Interviewer: The target is a four-helix bundle protein from Weeksellaceae: MNKIKINLDKSNLNAIVYILMNFEIPVEASNFAFKALLSICEDVCIKLEKKAITERKNTKNFNISLKYFEAFALENVLRLFLDQNNEEHYILNSARLVANQINAKL

The starting design is an 80-residue minibinder: MEEIEKELDELEKELRKLLKEVEKSLRKYRRAASSSSSSSAETERLKKEFKQAFSRFRELFREFLREEFELAREKRRERQ

Computed backbone of the complex, before any changes:
């Protein structure tokens, strides 16, 4: 079973879900491979939304387990977000934290 | 800060309710879409029902995130 665990707190998780809910493709950059990544990330987003609700009051770090394809897709979307955005520092830092954890385990 | 936490408690309660509606409507749609006995019209009705439930869930989830970010900002100010 090829699962990748990421470790984060609720603030990091809320930032990641915000990114996934608000990430938009430039029309000119749309291609078949990128559409496949986004489709996988929609399923991941639902999983993360559920986790954000259940962990709302948790003050400690927790793990989220992702299938290999889910982790790959999530890292790619986060990297694209980081290349294209001027957001608050904590949102950018959360994206970097999660993407770096995934990269180290792929 | 107590007002934000109270709002978050209410939002969480509603989000759990909406999430159950989303999961229920998704299961109904998937059953109809994979069934040879379901009509195309019923499958489309169930798809629209699912999309509507999901839209309501996501609208409320955006409010939940706004309140969570506000709460985090308030907690940072109190650590002075």
């Amino acid at each position: 079973m090829n699962k990748i665990k990421i470790n984060l707190d609720k603030s990091n998780l809320n930032a990641i879900v915000y990114i996934l809910m608000n990430f938009e493709i430039p029309v000119e950059a749309s291609n078949f491979a990128f559409k496949a990544l986004l489709s996988i990330c929609e399923d991941v987003c639902i999983k993360l939304e559920k986790k954000a609700i259940t962990e709302r009051k948790n003050t400690k770090n927790f793990n989220i387990s992702l299938k290999y394809f889910e982790a790959f897709a999530l890292e790619n979307v986060l990297r694209l977000f980081l290349d294209q955005n001027n957001e608050e520092h904590y949102i950018l830092n959360s994206a970097r934290l999660v993407a770096n954890q995934i990269n180290a385990k792929l | 800060m107590e007002e934000i936490e109270k709002e978050l408690d209410e939002l969480e309660k509603e989000l759990r309710k909406l999430l159950k509606e989303v999961e229920k409507s998704l299961r109904k749609y998937r059953r109809a879409a994979s069934s040879s006995s379901s009509s195309s019209a019923e499958t489309e009705r169930l798809k629209k029902e699912f999309k509507q439930a999901f839209s309501r869930f996501r609208e409320l989830f955006r409010e939940f995130l706004r309140e969570e970010f506000e709460l985090a900002r308030e907690k940072r100010r109190e650590r002075q």

How does it sit?

Designer: It lays two helices against the target. The first pairs acidic side chains with target Arg56, Lys57 and Lys50. The second covers the target's Ile46, Ile53, Met21 and Tyr18 with phenylalanines and a leucine. All structures and binding effects here come from computation, not from laboratory measurement.

Interviewer: Round one changes the binder's leucine 19 to proline, phenylalanine 61 to histidine and arginine 62 to histidine. Leu19 touches target Lys50, Phe61 sits among target Val17, Met21, Glu49, Ala52 and Ile53, and Arg62 meets target Met21 and Asn22. What is your best estimate for binding?

Designer: Much weaker, by this estimate, with no reliable placement on the target. Proline may disrupt the first helix, and histidine may be too polar for the site of Phe61, but their effects can't be separated.

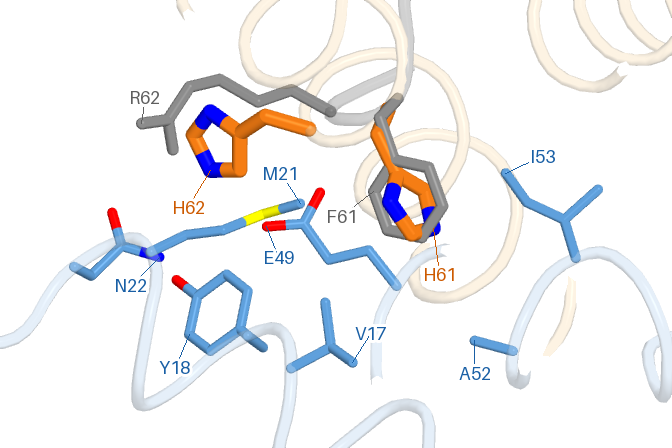
Phenylalanine 61 and arginine 62 to histidine near target Val17, Met21, Asn22 and Ile53, with old side chains gray, new ones orange and target residues blue. Only one of the repeated predictions is pictured each time, with dashes for its possible hydrogen bonds; the text goes by what most predictions agree on, which may be fewer bonds.

Interviewer: Round two is arginine 62 to histidine alone. The arginine leans on target Met21 and hydrogen-bonds to its backbone and to Asn22. Predict the consequence for engagement.

Designer: Probably weaker engagement. His62 still touches Met21, but the hydrogen bonds disappear, perhaps because a short, stiff ring cannot reach those partners.

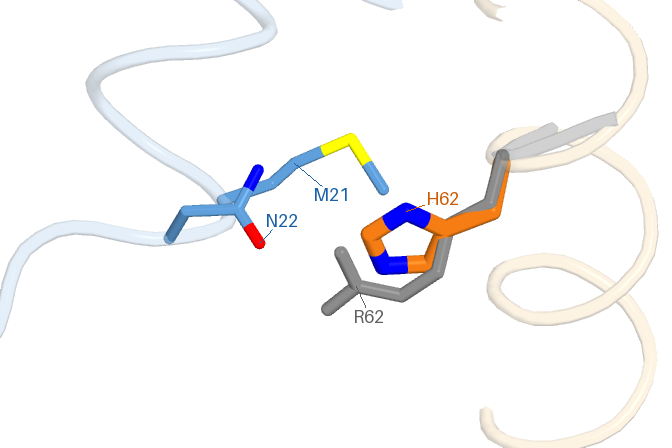
Arginine 62 to histidine beside target Met21 and Asn22.

Interviewer: Round three takes leucine 65 to alanine. The leucine rests against target Asn14 and Tyr18. Is this a downgrade from the parent, our best design so far?

Designer: Yes, a large predicted downgrade, and the binding pose becomes uncertain. Alanine suits a helix, so the likely problem is that its methyl group cannot fill the space against the tyrosine ring.

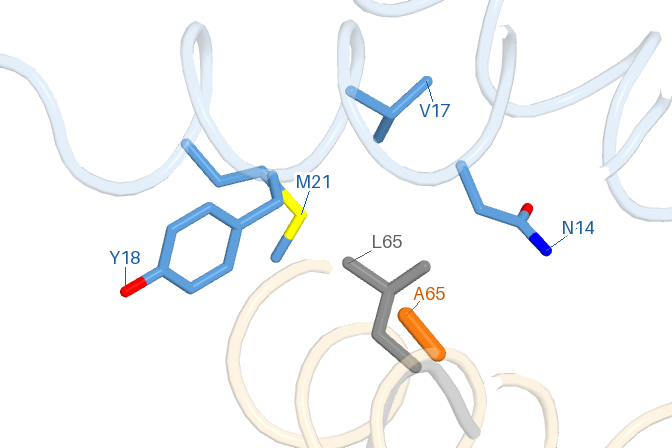
Leucine 65 to alanine with target Asn14, Val17, Tyr18 and Met21.

Interviewer: Round four combines leucine 8 to isoleucine, leucine 19 to arginine and phenylalanine 61 to tryptophan. The leucines touch target Arg56 and Lys50 respectively, and Phe61 occupies the patch between target Met21 and Ile53. Should this bind worse?

Designer: Yes, far worse in the prediction, with no dependable pose. Arginine could repel Lys50 and tryptophan could crowd the patch, though neither is tested alone.

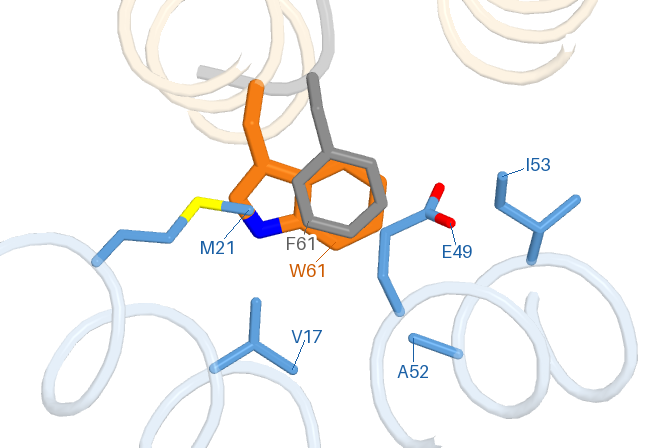
Phenylalanine 61 to tryptophan among target Val17, Met21, Glu49, Ala52 and Ile53.

Interviewer: Round five is glutamate 63 to valine, on the second helix but without a lasting target contact. Does it outperform the parent?

Designer: No, they are predicted to perform alike. Valine also stays clear of the target, which probably explains the tolerance, although binder Glu68 slips off target Asn14. The starting design remains the parent.

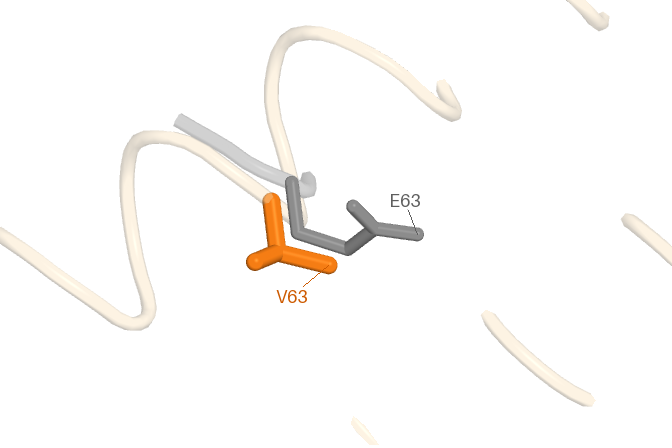
Glutamate 63 to valine, with no target residue near enough to draw.

Interviewer: Round six brings serine 25 to arginine, leucine 26 to asparagine and arginine 62 to glutamine. Only Arg62 steadily engages the target, at Met21 and Asn22. Is this going to bind worse?

Designer: No, better by prediction, and it becomes the parent. Arg25 and Asn26 stay off the target. Gln62 loses the backbone bond but keeps the Met21 contact and the Asn22 hydrogen bond, which histidine lacked. Binder Arg58 settles against target Glu49, while binder Arg73 loses its salt bridge to target Glu88. A flexible amide plausibly suits position 62, but no single swap can take the credit.

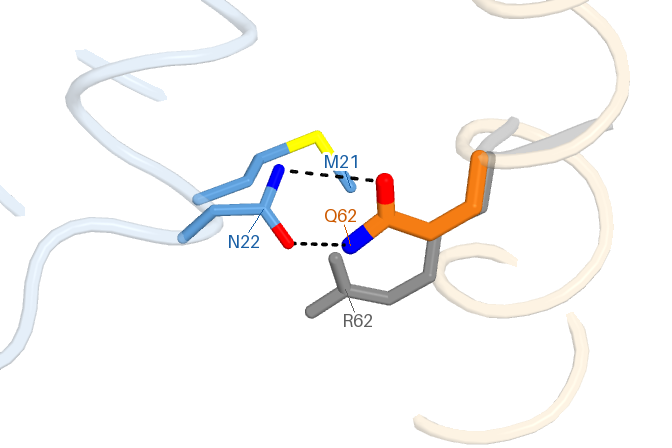
Arginine 62 to glutamine beside target Met21 and Asn22.

Interviewer: Round seven has glutamate 23 to tryptophan, phenylalanine 64 to glutamate and leucine 65 to glutamine. Glu23 pairs with target Lys50, Phe64 lies against target Arg56, and Leu65 touches target Asn14, Val17 and Tyr18. Does binding strengthen, weaken or hold?

Designer: It weakens sharply, by this estimate, and no clear pose emerges. Removing a charge pair while making two hydrophobic contact residues polar could hurt in several ways.

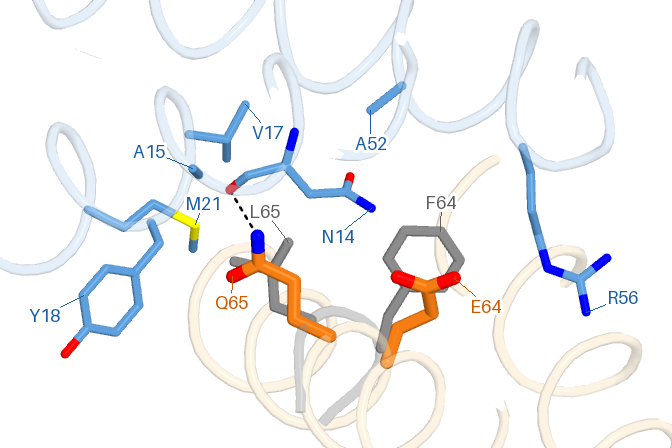
Leucine 65 to glutamine and phenylalanine 64 to glutamate near target Asn14, Val17, Tyr18 and Arg56.

Interviewer: Round eight takes arginine 16 to methionine, glutamate 68 to leucine and phenylalanine 69 to histidine. Arg16 touches target Ile53, Glu68 meets target Lys10 and Asn14, and Phe69 covers target Asn14, Ala15 and Tyr18. What do you predict?

Designer: Probably much weaker engagement, with the placement unresolved. Leucine cannot form a salt bridge with Lys10, and histidine offers Tyr18 a more polar ring. Either might contribute.

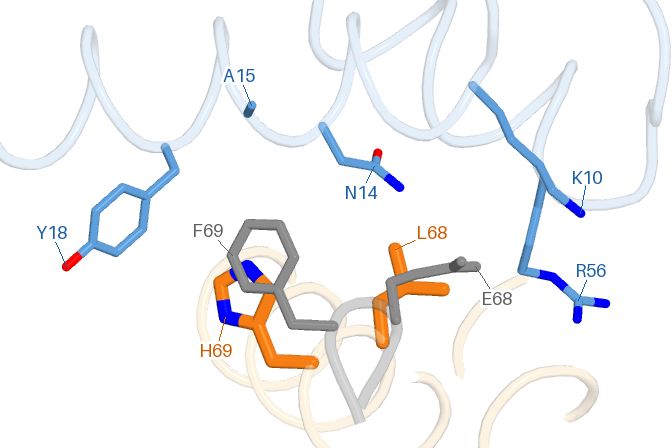
Glutamate 68 to leucine and phenylalanine 69 to histidine near target Lys10, Asn14, Ala15 and Tyr18.

Interviewer: Round nine is phenylalanine 69 to asparagine alone, replacing the ring over target Asn14, Ala15 and Tyr18. Should we consider it a downgrade?

Designer: Yes, a large one as modelled. Asn69 has no lasting hold on the target. Binder Glu68 shifts from target Asn14 to Arg56, and binder Arg58 loses its salt bridge to target Glu42. I infer that this patch needs a broad nonpolar face.

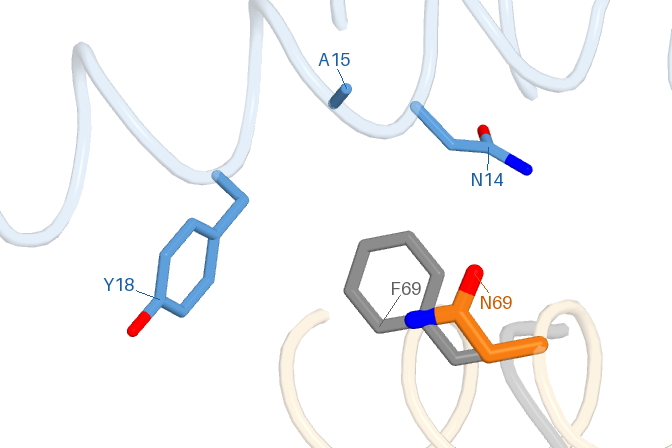
Phenylalanine 69 to asparagine with target Asn14, Ala15 and Tyr18.

Interviewer: Round ten combines leucine 8 to valine, aspartate 9 to leucine and leucine 19 to phenylalanine. Leu8 touches target Arg56, Asp9 pairs with target Arg56 and Lys57, and Leu19 lies along target Lys50. Should it bind worse than the parent?

Designer: Yes, it is expected to be far worse, and its pose can't be trusted. Losing the acid beside those positive charges is one plausible cause, and the altered shapes at 8 and 19 are another.

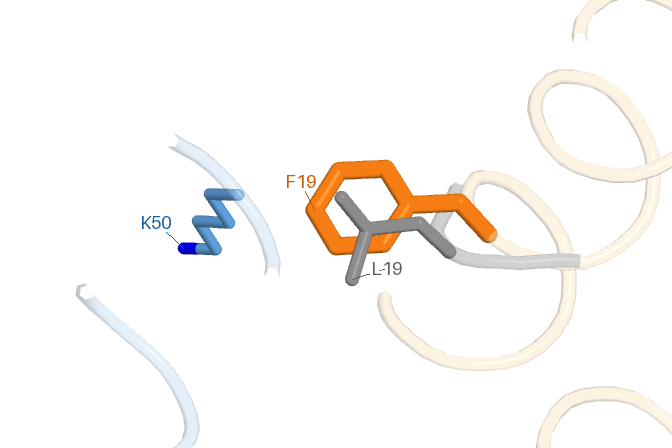
Leucine 19 to phenylalanine near target Lys50, with the variant laid onto the parent's pose.

Interviewer: Round eleven has arginine 58 to methionine, leucine 65 to isoleucine and glutamate 68 to tryptophan. Arg58 touches target Met21 and pairs with target Glu42 and Glu49. Leu65 meets target Asn14, Val17 and Tyr18, and Glu68 meets target Lys10 and Asn14. Does this outperform the parent?

Designer: No, it is predicted to underperform badly, without a settled pose. Methionine and tryptophan cannot replace the charge pairs, and isoleucine branches closer to the backbone than leucine, so the cause is ambiguous.

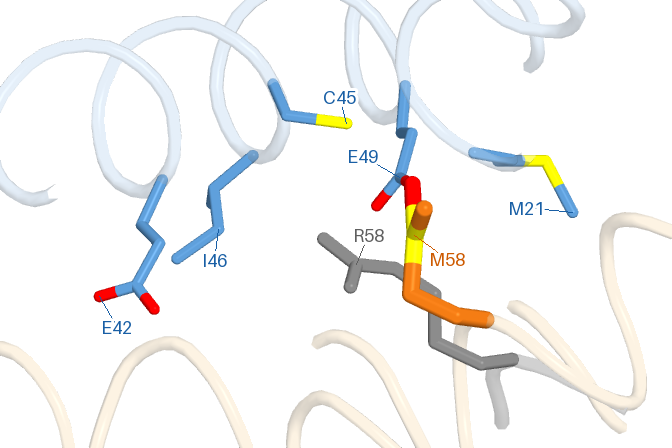
Arginine 58 to methionine among target Met21, Glu42, Cys45, Ile46 and Glu49.

Interviewer: Round twelve is phenylalanine 57 to lysine. The ring lies against target Glu49 and Ile53. Is this going to bind worse?

Designer: No, about equally in the model, so the parent stays. Lys57 on the binder leaves Ile53 but forms a salt bridge with Glu49, while binder Arg58 gives up target Glu42 and Glu49 and bonds to the Met21 backbone. Binder Phe64 now reaches Ile53, and binder Glu68 hydrogen-bonds to target Asn14. The gains and losses appear to cancel.

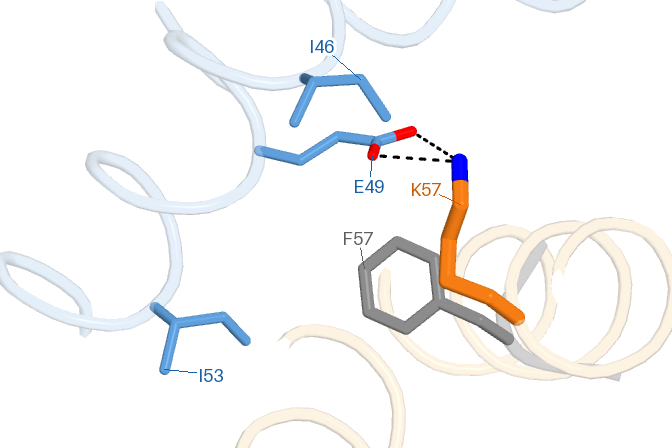
Phenylalanine 57 to lysine with target Ile46, Glu49 and Ile53.

Interviewer: Round thirteen takes phenylalanine 54 to leucine, where the ring touches target Ile46. What is your estimate for binding?

Designer: It strengthens, by this estimate, and this becomes the parent. Leu54 keeps the Ile46 contact. Binder Arg30 gains a salt bridge to target Asp43, while binder Arg58 loses its bridge to target Glu42. The smaller hydrophobic side chain may let this end of the binder sit more comfortably.

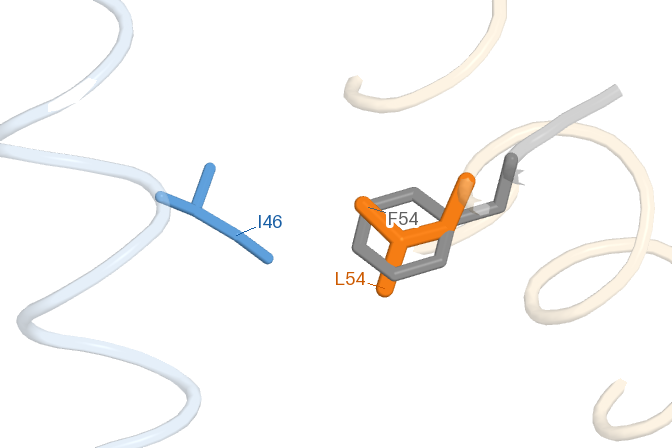
Phenylalanine 54 to leucine beside target Ile46.

Interviewer: Round fourteen brings arginine 58 to histidine, phenylalanine 64 to isoleucine and phenylalanine 69 to isoleucine. Arg58 engages target Met21 and Glu49, Phe64 touches target Ala52 and Arg56, and Phe69 covers target Asn14, Ala15 and Tyr18. Predict the consequence.

Designer: Probably much weaker engagement. His58 keeps Met21 but offers Glu49 a hydrogen bond in place of a salt bridge. Ile64 loses touch with the target, and Ile69 trades Ala15 for target Tyr90. Binder Glu68 and Arg73 gain salt bridges, but binder Arg30 and Leu8 lose their contacts. The shorter side chains may collectively fit less well.

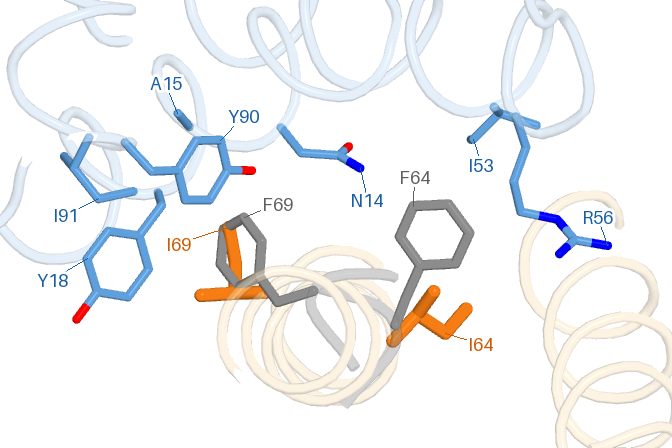
Phenylalanines 69 and 64 to isoleucine near target Asn14, Tyr18, Arg56 and Tyr90.

Interviewer: Round fifteen is arginine 66 to alanine, at a second-helix position with no persistent target contact. Is it a downgrade?

Designer: No, the prediction is essentially a lateral move, and it isn't kept. Ala66 makes no steady contact either, so the arginine seems dispensable, although binder Phe69 loses touch with target Ala15.

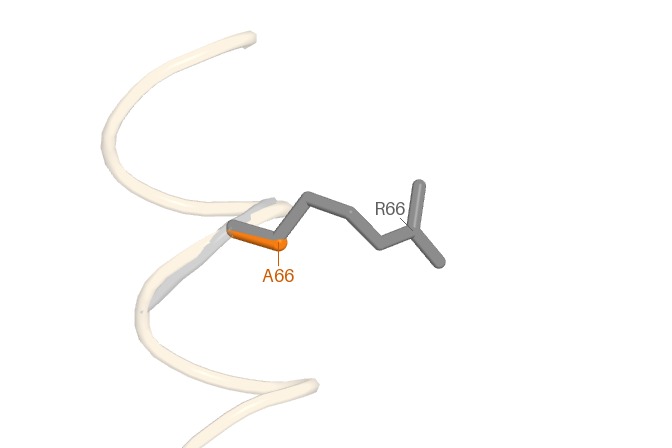
Arginine 66 to alanine, with no target residue within drawing range.

Interviewer: Round sixteen combines aspartate 9 to glutamate, glutamate 12 to arginine and lysine 51 to glutamate. Asp9 pairs with target Arg56 and Lys57, Glu12 with target Arg56, and Lys51 with target Glu42. Should this bind worse?

Designer: Yes, far worse by prediction, with no credible pose. The reversals at 12 and 51 would each put like charges face to face, a likely cause, though the swaps are only tested together.

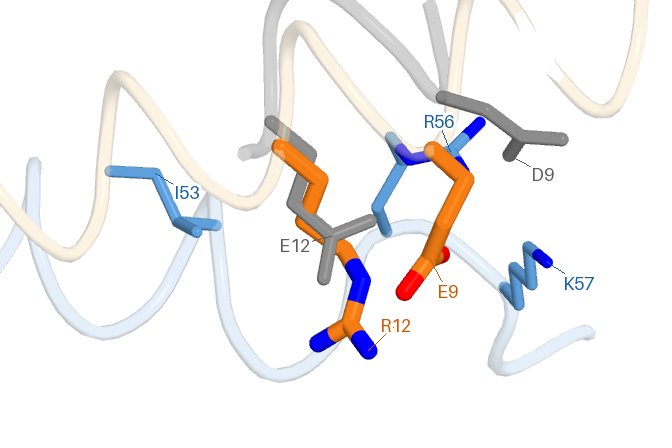
Glutamate 12 to arginine and aspartate 9 to glutamate near target Ile53, Arg56 and Lys57, with the variant laid onto the parent's pose.

Interviewer: Which design comes out best overall?

Designer: The one from round thirteen, carrying serine 25 to arginine, leucine 26 to asparagine, arginine 62 to glutamine and phenylalanine 54 to leucine. It is predicted to bind far better than the start, with a confidently modelled interface: MEEIEKELDELEKELRKLLKEVEKRNRKYRRAASSSSSSSAETERLKKEFKQALSRFRELFQEFLREEFELAREKRRERQ

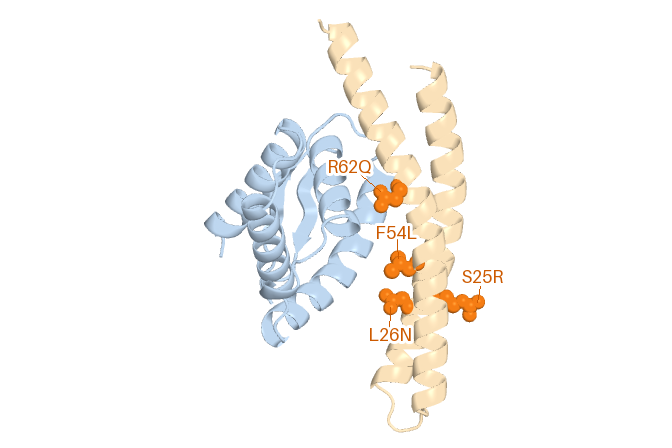
The final complex, with the target pale blue, the binder pale orange and side chains that differ from the start as orange spheres.

Interviewer: What does this target want from a binder?

Designer: The predictions favor substantial hydrophobic side chains on the second helix. The clearest cases are the binder's Leu65 and Phe69 against target Asn14 and Tyr18, where single swaps to smaller residues are very costly. Phe61 and Phe64 also look worth keeping, though they only change alongside other positions. At 54, leucine is preferred to phenylalanine against target Ile46. Position 62 seems to need a hydrogen bond to target Asn22, which glutamine and arginine supply.

Around that core, the predictions favor complementary charges, mostly on evidence from combined swaps: binder acids at 9, 12, 23 and 68 facing target Arg56, Lys57, Lys50 and Lys10, and bases at 30, 51 and 58 facing target Asp43, Glu42 and Glu49. Position 57 accepts phenylalanine or lysine, and 63 and 66 tolerate the swaps tried. Avoid small or polar residues at 65 and 69, histidine at 62, and probably proline within a helix or charge reversals at the salt bridges.